A tryptophan lies on a strand of the target, a MoaD/ThiS family protein, in a site that also takes in neighbouring strands and a glycine-rich tail. The binder is an antibody Fv with a heavy chain (HC) and a light chain (LC). All structures and outcomes here come from computation, not experiment.

Target sequence: MENDRVTTMVEIADQSGHSTLQLTKEETLERVSDSPGAWVFANNQMVQPQQLQNADWGTVGTVRIVPGLVGGA

Starting antibody: VH: QVQLVQSGAEVKKPGASVKVSCRASGYTDNFYVVSWVRQAPGQGLEWMGWIPAVGDSIDYSQKLQGRVTMTTDTSTNTVYMELRTLQSDDTAVYYCARNDYKLDRLVIVDKGMVWGQGTTVTVSS VL: DVVMTQSPLSLPVTLGQPASISCRSSQSLLHSDGNTYLNWFQQGPGQSPRRLIYKVSNRDSGVPDRFSGSGSGTDFTLKISRVEAEDVGVYYCMQILESPYTFGGGTKVEIK

Folding the sequences together gives this model.
């Protein structure tokens, strides 16, 4: 079986603005780990980073990484 | 519209614990945050903490750190707040308040806030 | 903790007249993301609180347009352009910039 790395569209908001990238799972998890406090979405559903780690990247859909909410009330 | 129904009034002795539930009725997804706010008799509002439906980004008021635990059960649309080692000055009405959000491209959009009816907790010897 | 100071503590108003409530924070509520994290809440007699306004000036759905918020930095105002009978109750400002999040002491609005 060939070890090709599947990519998906990953959209990121951070201090530098908005980015749209094609990333593998490992590249995405690195970006999440480099973004403490960020919130992560897959197919418009909020997910924990652990859920990404166990996801099938061929079906994960668009991933979005944004700064987490400030406050809660 | 989402409505929050809290568990019933509790009477407790000092040193006991109380666990208040807050259940959403109606349609909901998992992009929400629940805050807990209490109000002692005749007093103002005091923030206790907040918990997102998904993830580990729980924040507790430092005053209550070590005594409070908040948990979620998204399969039942319920959030719980447990306050341990109760004292008389924990007597209050305890409210849950839920904020729903959506993600519009990369912007988190506030979709509104609803409050539960309150749960009276009385701590007396 | 960020201290929130409201004035006045009690605000008797005549029906149909404007009301204005002041809130001052002990430090700026401006976040590095450009937002200012100040909310307003209303609590009618015997009722749960409800949020009126978030991030200084954004009115919640279902909140009448006679309510408006303004301010920046440490100095904020809630205005009611024409007070109605259902507006009686206690109004709270709240900062959600820095944990623990804190409310003002409240302003009681009543009809005179």

Numbering is sequential along each chain, not by an antibody scheme, and residues without a chain label belong to the target. Each round applies its swaps to the parent sequence, the best design so far, and is judged against it.

## Round 1: HC L103F+L106F

Both leucines sit in CDR-H3, facing the target's strands. HC L103 touches F41, R64 and V66, while HC L106 reaches E11, A13, H18, R64 and V66. The predicted effect is strongly negative.

HC F103 keeps the same partners, but HC F106 retains only E11 and H18. A broad, flat ring probably fits this spot less well than a branched leucine, though neither swap is tested alone.

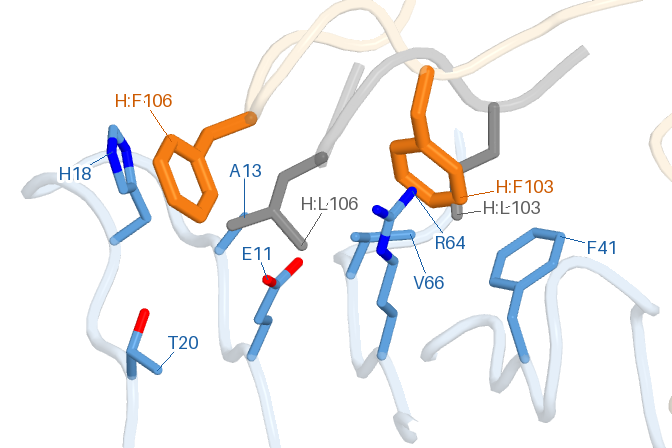
HC L103F+L106F, with old side chains gray, new ones orange, and target residues including H18, F41 and V66 blue. In every panel, a dashed line is a polar contact in that particular model; some don't hold up in repeat predictions, and the text doesn't count them.

## Round 2: HC Y101T+L106I

HC Y101, also in CDR-H3, rests against L69, and HC L106 lies across the strands. The pair is predicted to be highly damaging.

No reliable pose emerges, so contacts cannot explain this. Losing the aromatic ring or moving leucine's branch closer to the backbone could each spoil the fit.

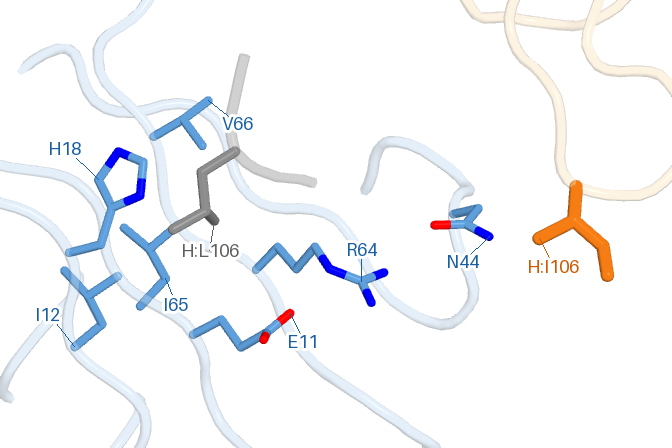
HC L106I, overlaid on the parent's pose, near target E11, H18, R64 and V66.

## Round 3: HC S35G + LC D33L

HC S35 in CDR-H1 hydrogen-bonds to the backbone of G72, and LC D33 in CDR-L1 grazes V70. These swaps are predicted to be very harmful.

The antibody adopts a different pose, with HC G35 out of steady contact and LC L33 against L23 and E27. Removing a hydroxyl that holds the tail while adding a greasy side chain may favor this other arrangement.

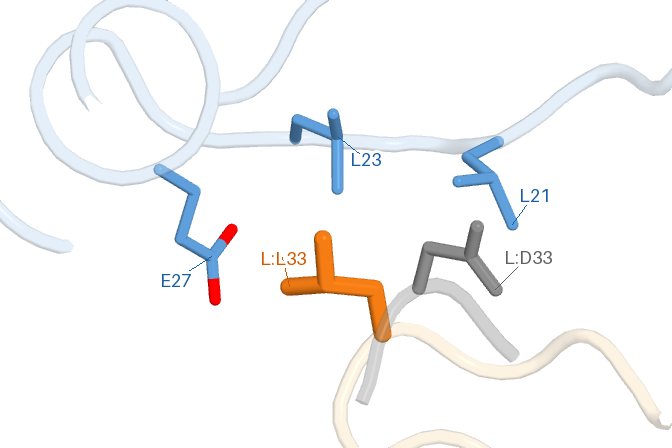
LC D33L near target L21, L23 and E27, with the parent overlaid on the new pose.

## Round 4: HC A53E + LC H31D+I96T

HC A53 in CDR-H2 has no stable partner. LC H31 touches V70, and LC I96 in CDR-L3 meets G71 and A73. The combination is predicted to be strongly deleterious.

In a shifted pose, HC E53 meets L69, LC D31 loses contact, and LC T96 hydrogen-bonds to S16. The new negative charges may be poorly suited to the tail's nonpolar side chains.

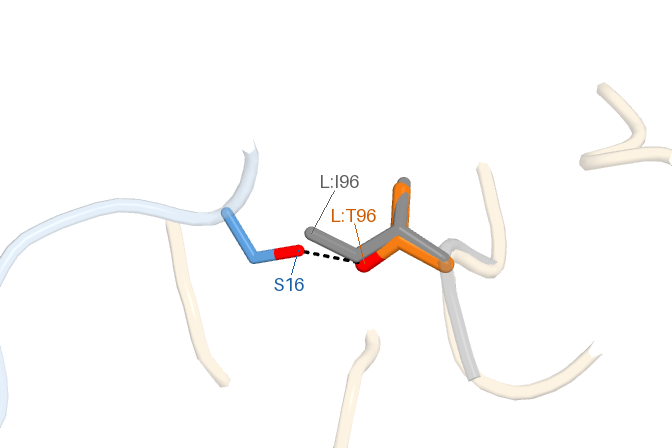
LC I96T beside target S16, with the parent overlaid on the new pose.

## Round 5: HC I108W + LC N39F

HC I108 in CDR-H3 contacts V66 and L69, while LC N39 in CDR-L1 hydrogen-bonds to the backbone of A73. Predicted affinity is lower.

HC W108 adds contact with F41 and a bond to the P67 backbone, but HC L103 loses F41 and R64, suggesting that the large ring crowds it. LC F39 cannot supply asparagine's hydrogen bond and only brushes A73.

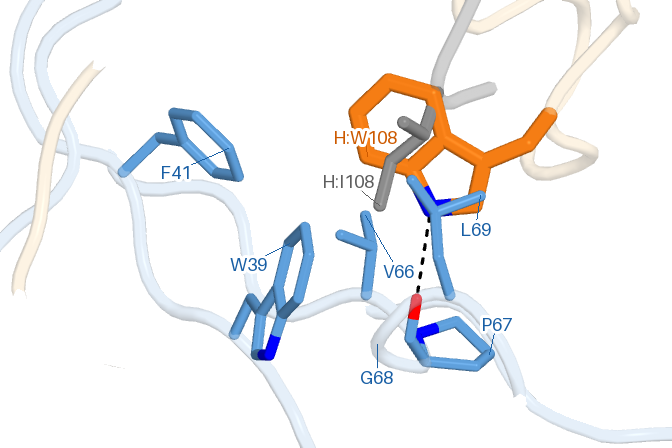
HC I108W among target F41, V66, P67 and L69.

## Round 6: LC I96T+L97V

In CDR-L3, LC I96 lies against G71 and A73, and LC L97 skims V70. The predicted effect is positive, and this variant becomes the parent sequence.

LC T96 touches G71 and hydrogen-bonds to its backbone, while LC V97 makes no lasting contact. Glycine leaves its backbone accessible, so a small hydroxyl-bearing partner plausibly suits it. LC I96T also appears in round 4, however, so any benefit seems to depend on context.

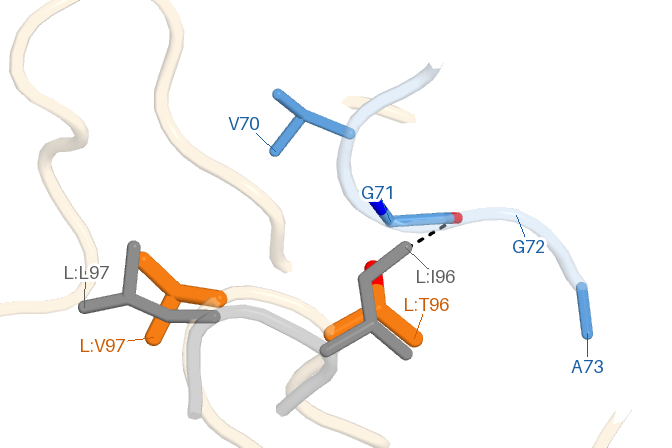
LC I96T+L97V beside the target's tail, V70 to A73.

## Round 7: HC R105G + LC Y101L

HC R105 in CDR-H3 only grazes H18, and LC Y101 in CDR-L3 rests on G71. The pair is predicted to be neutral and is not carried forward.

LC L101 still meets G71, and HC G105 brushes R64. HC V54 gains Q48, while LC H31 and LC Y37 lose V70, so gains and losses may roughly cancel.

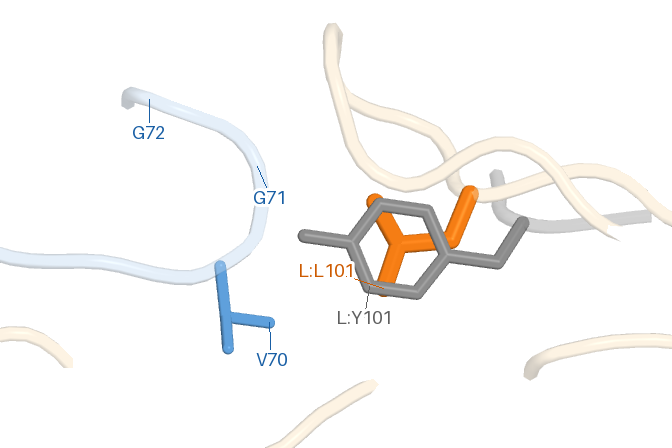
LC Y101L beside target V70, G71 and G72.

## Round 8: LC Y37R+Y101L

These tyrosines line the tail, LC Y37 of CDR-L1 at V70 and LC Y101 at G71. Predicted affinity is much lower.

LC R37 bonds to the L69 backbone, but LC L101 loses steady contact and LC T96 no longer packs against G71. Since the leucine is tolerated in round 7, suspicion falls on the charged, flexible arginine or on removing both rings together.

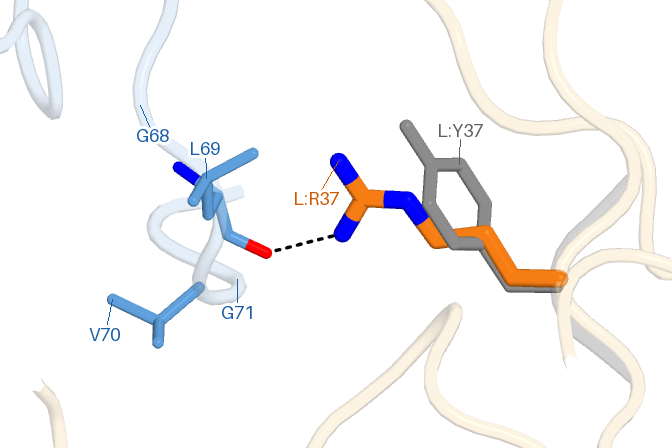
LC Y37R near target L69 and V70, with the parent overlaid on the new pose.

## Round 9: HC V34F+R105G + LC Y101L

HC V34 in CDR-H1 has no steady target partner, HC R105 skims H18, and LC Y101 touches G71. Together the swaps are predicted to be beneficial, and all enter the parent sequence.

LC L101 now covers V70 and G71, HC W50 regains G71, HC V33 meets G72, and HC Y101 bonds to the G72 backbone. Only HC V34F separates this variant from round 7, so it earns the credit in this background. It still makes no steady target contact and probably acts by repositioning neighbours around the tail.

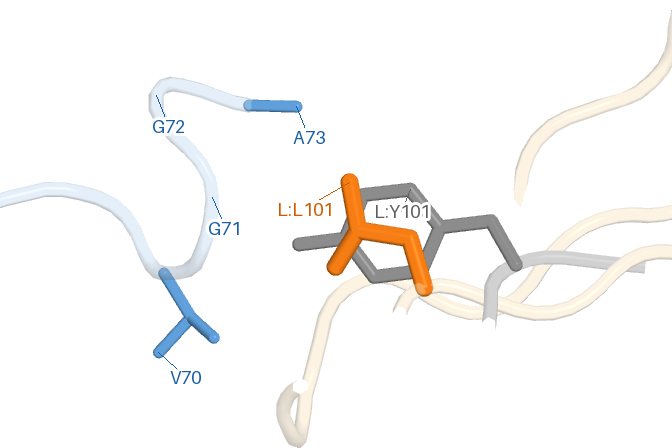
LC Y101L alongside target V70 to A73.

## Round 10: HC V33Y+I108W + LC E98R

HC V33 touches G72, HC I108 contacts W39, V66 and L69, and LC E98 in CDR-L3 grazes V70. This set is predicted to be severely damaging.

The pose shifts, placing HC Y33 on G71 and leaving LC R98 without a partner. As in round 5, HC W108 bonds to P67 while HC L103 loses R64, which again suggests crowding.

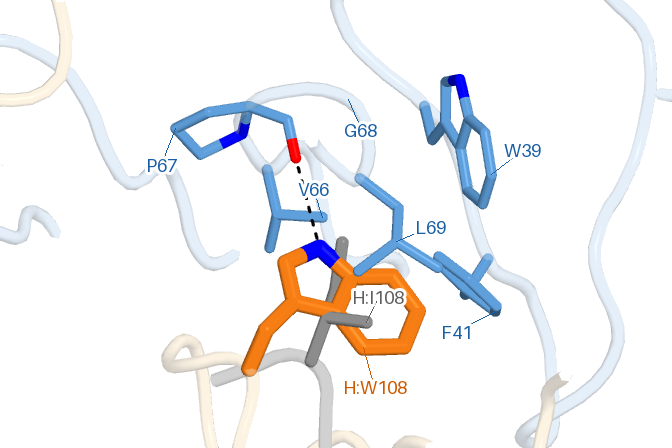
HC I108W among target W39, F41, V66, P67 and L69.

## Round 11: HC L106R + LC Y37R

HC L106 spans the strand patch that includes R64, and LC Y37 now rests on L69. The predicted effect is sharply negative.

The modelled pose is too uncertain to interpret. Both swaps put positive charge where uncharged side chains pack, and HC R106 might be repelled by R64 despite the nearby E11.

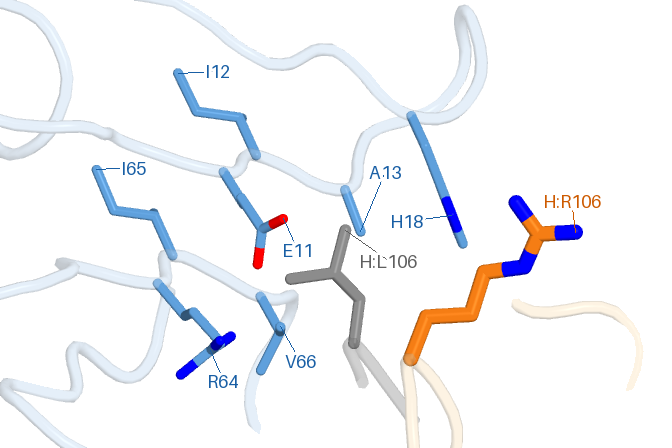
HC L106R, overlaid on the parent's pose, near target E11, H18, R64 and V66.

## Round 12: HC F31Y+S57Y + LC L101P

HC F31 in CDR-H1 nestles against W39, F41 and M46. HC S57 in CDR-H2 brushes Q48, and LC L101 covers V70 and G71. Predicted affinity is far lower.

HC Y31 loses W39, HC Y57 finds no stable partner, and LC P101 keeps only G71. The added hydroxyl may not suit the hydrophobic patch, and proline may distort CDR-L3.

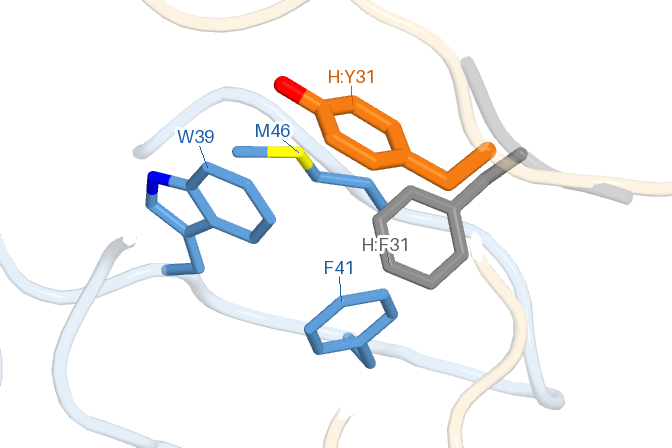
HC F31Y against target W39, F41 and M46.

## Round 13: HC Y101L+I108V

HC Y101 touches W39 and L69 and bonds to the G72 backbone, while HC I108 bridges W39, V66 and L69. Shrinking both is predicted to be very harmful.

HC L101 keeps the packing but has no hydroxyl for the bond, and HC V108 reaches only W39. The smaller residues probably cannot hold strands and tail together as well.

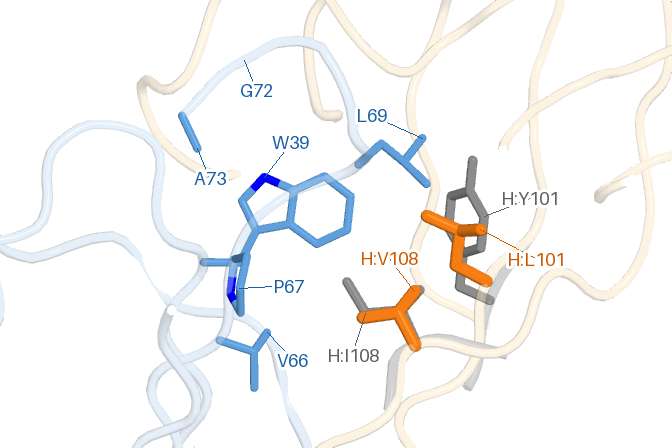
HC Y101L+I108V near target W39, V66, L69 and G72.

## Round 14: HC V33L+D56N+I108V

HC V33 meets G72, HC D56 in CDR-H2 has no steady contact, and HC I108 touches W39, V66 and L69. The trio is predicted to be highly deleterious.

HC L33 loses the tail, HC N56 merely skims Q50, and HC V108 keeps only L69. Valine again misses V66, suggesting that isoleucine's extra carbon provides useful reach.

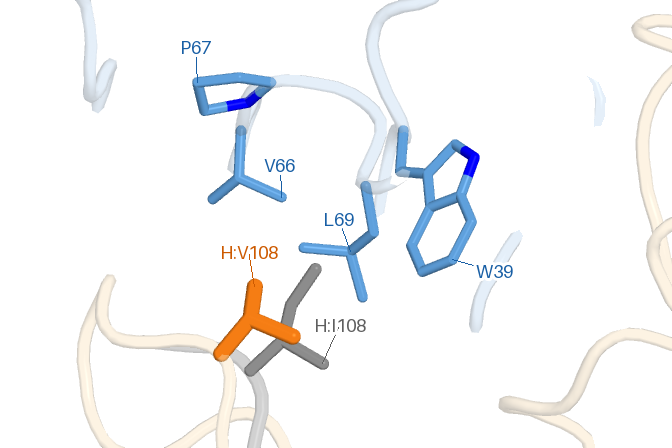
HC I108V near target W39, V66, P67 and L69.

## Round 15: HC V54A + LC V97P

The backbone of HC V54 in CDR-H2 hydrogen-bonds to Q48, and LC V97 lightly touches V70. Here the predicted effect is negative.

HC A54 loses that bond and just grazes Q51, while LC P97 has no lasting contact. Alanine has the same backbone groups as valine, so the loss probably reflects a change in loop position.

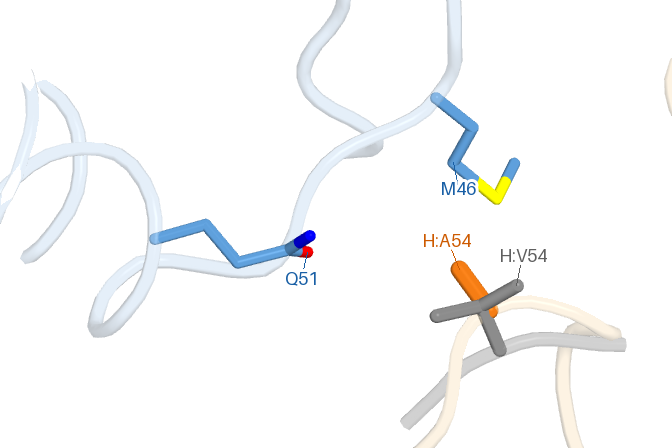
HC V54A near target M46 and Q51.

## Round 16: HC D56T+N99H + LC S99M

HC D56 lacks a stable partner, HC N99 in CDR-H3 skims G72, and LC S99 in CDR-L3 brushes V70. These swaps are predicted to be strongly damaging.

LC M99 packs against V70 and G71, HC T56 grazes Q48, and HC H99 makes no steady contact. The pose shifts, and the HC contacts with G71 and G72 gained in round 9 disappear. Added bulk may be displacing the tail.

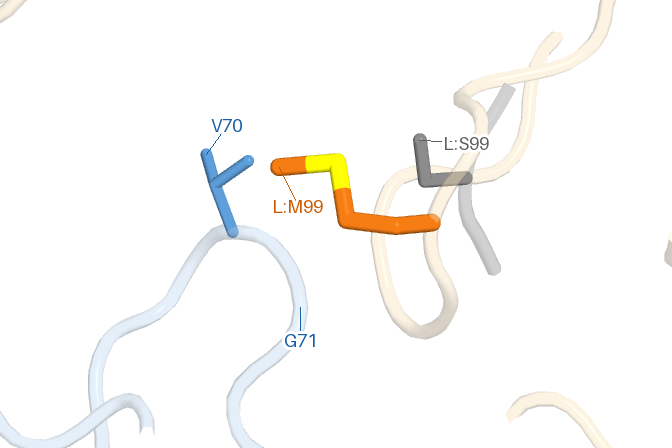
LC S99M beside target V70 and G71.

## The resulting design

The best design is that of round 9, carrying HC V34F+R105G and LC I96T+L97V+Y101L. Its predicted affinity is much higher than the starting antibody's, and its interface is modelled with confidence.

Final sequence: VH: QVQLVQSGAEVKKPGASVKVSCRASGYTDNFYVFSWVRQAPGQGLEWMGWIPAVGDSIDYSQKLQGRVTMTTDTSTNTVYMELRTLQSDDTAVYYCARNDYKLDGLVIVDKGMVWGQGTTVTVSS VL: DVVMTQSPLSLPVTLGQPASISCRSSQSLLHSDGNTYLNWFQQGPGQSPRRLIYKVSNRDSGVPDRFSGSGSGTDFTLKISRVEAEDVGVYYCMQTVESPLTFGGGTKVEIK

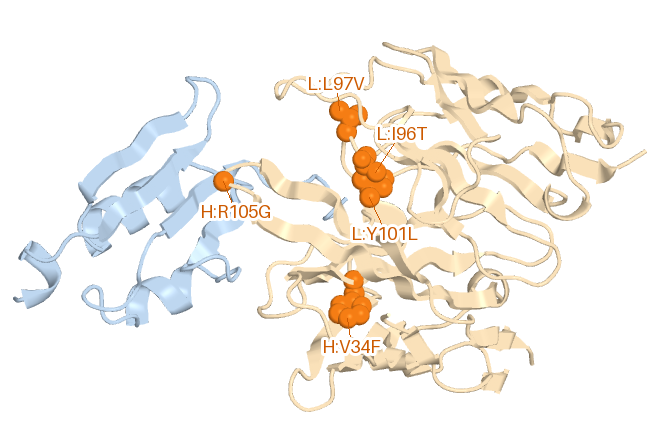
The final complex, with the target pale blue, the binder pale orange, and side chains that differ from the start as orange spheres.

## What this target wants

On the strands, the predictions favor closely fitted hydrophobic side chains: HC F31 against W39, F41 and M46, leucines at HC 103 and 106 around R64 and V66, and HC I108 bridging W39, V66 and L69.

Along the tail, they favor packing combined with hydrogen bonds to the target's backbone. HC V33, HC W50, LC Y37 and LC L101 supply the packing, while HC Y101 bonds to G72 and LC T96, in the final model, to A73. HC F34 appears to help indirectly.

The predictions disfavor variants that add charge at nonpolar contacts, resize HC 108, replace HC L106, crowd the tail or put proline in CDR-L3. These swaps all come in combinations, so each single warning remains an inference.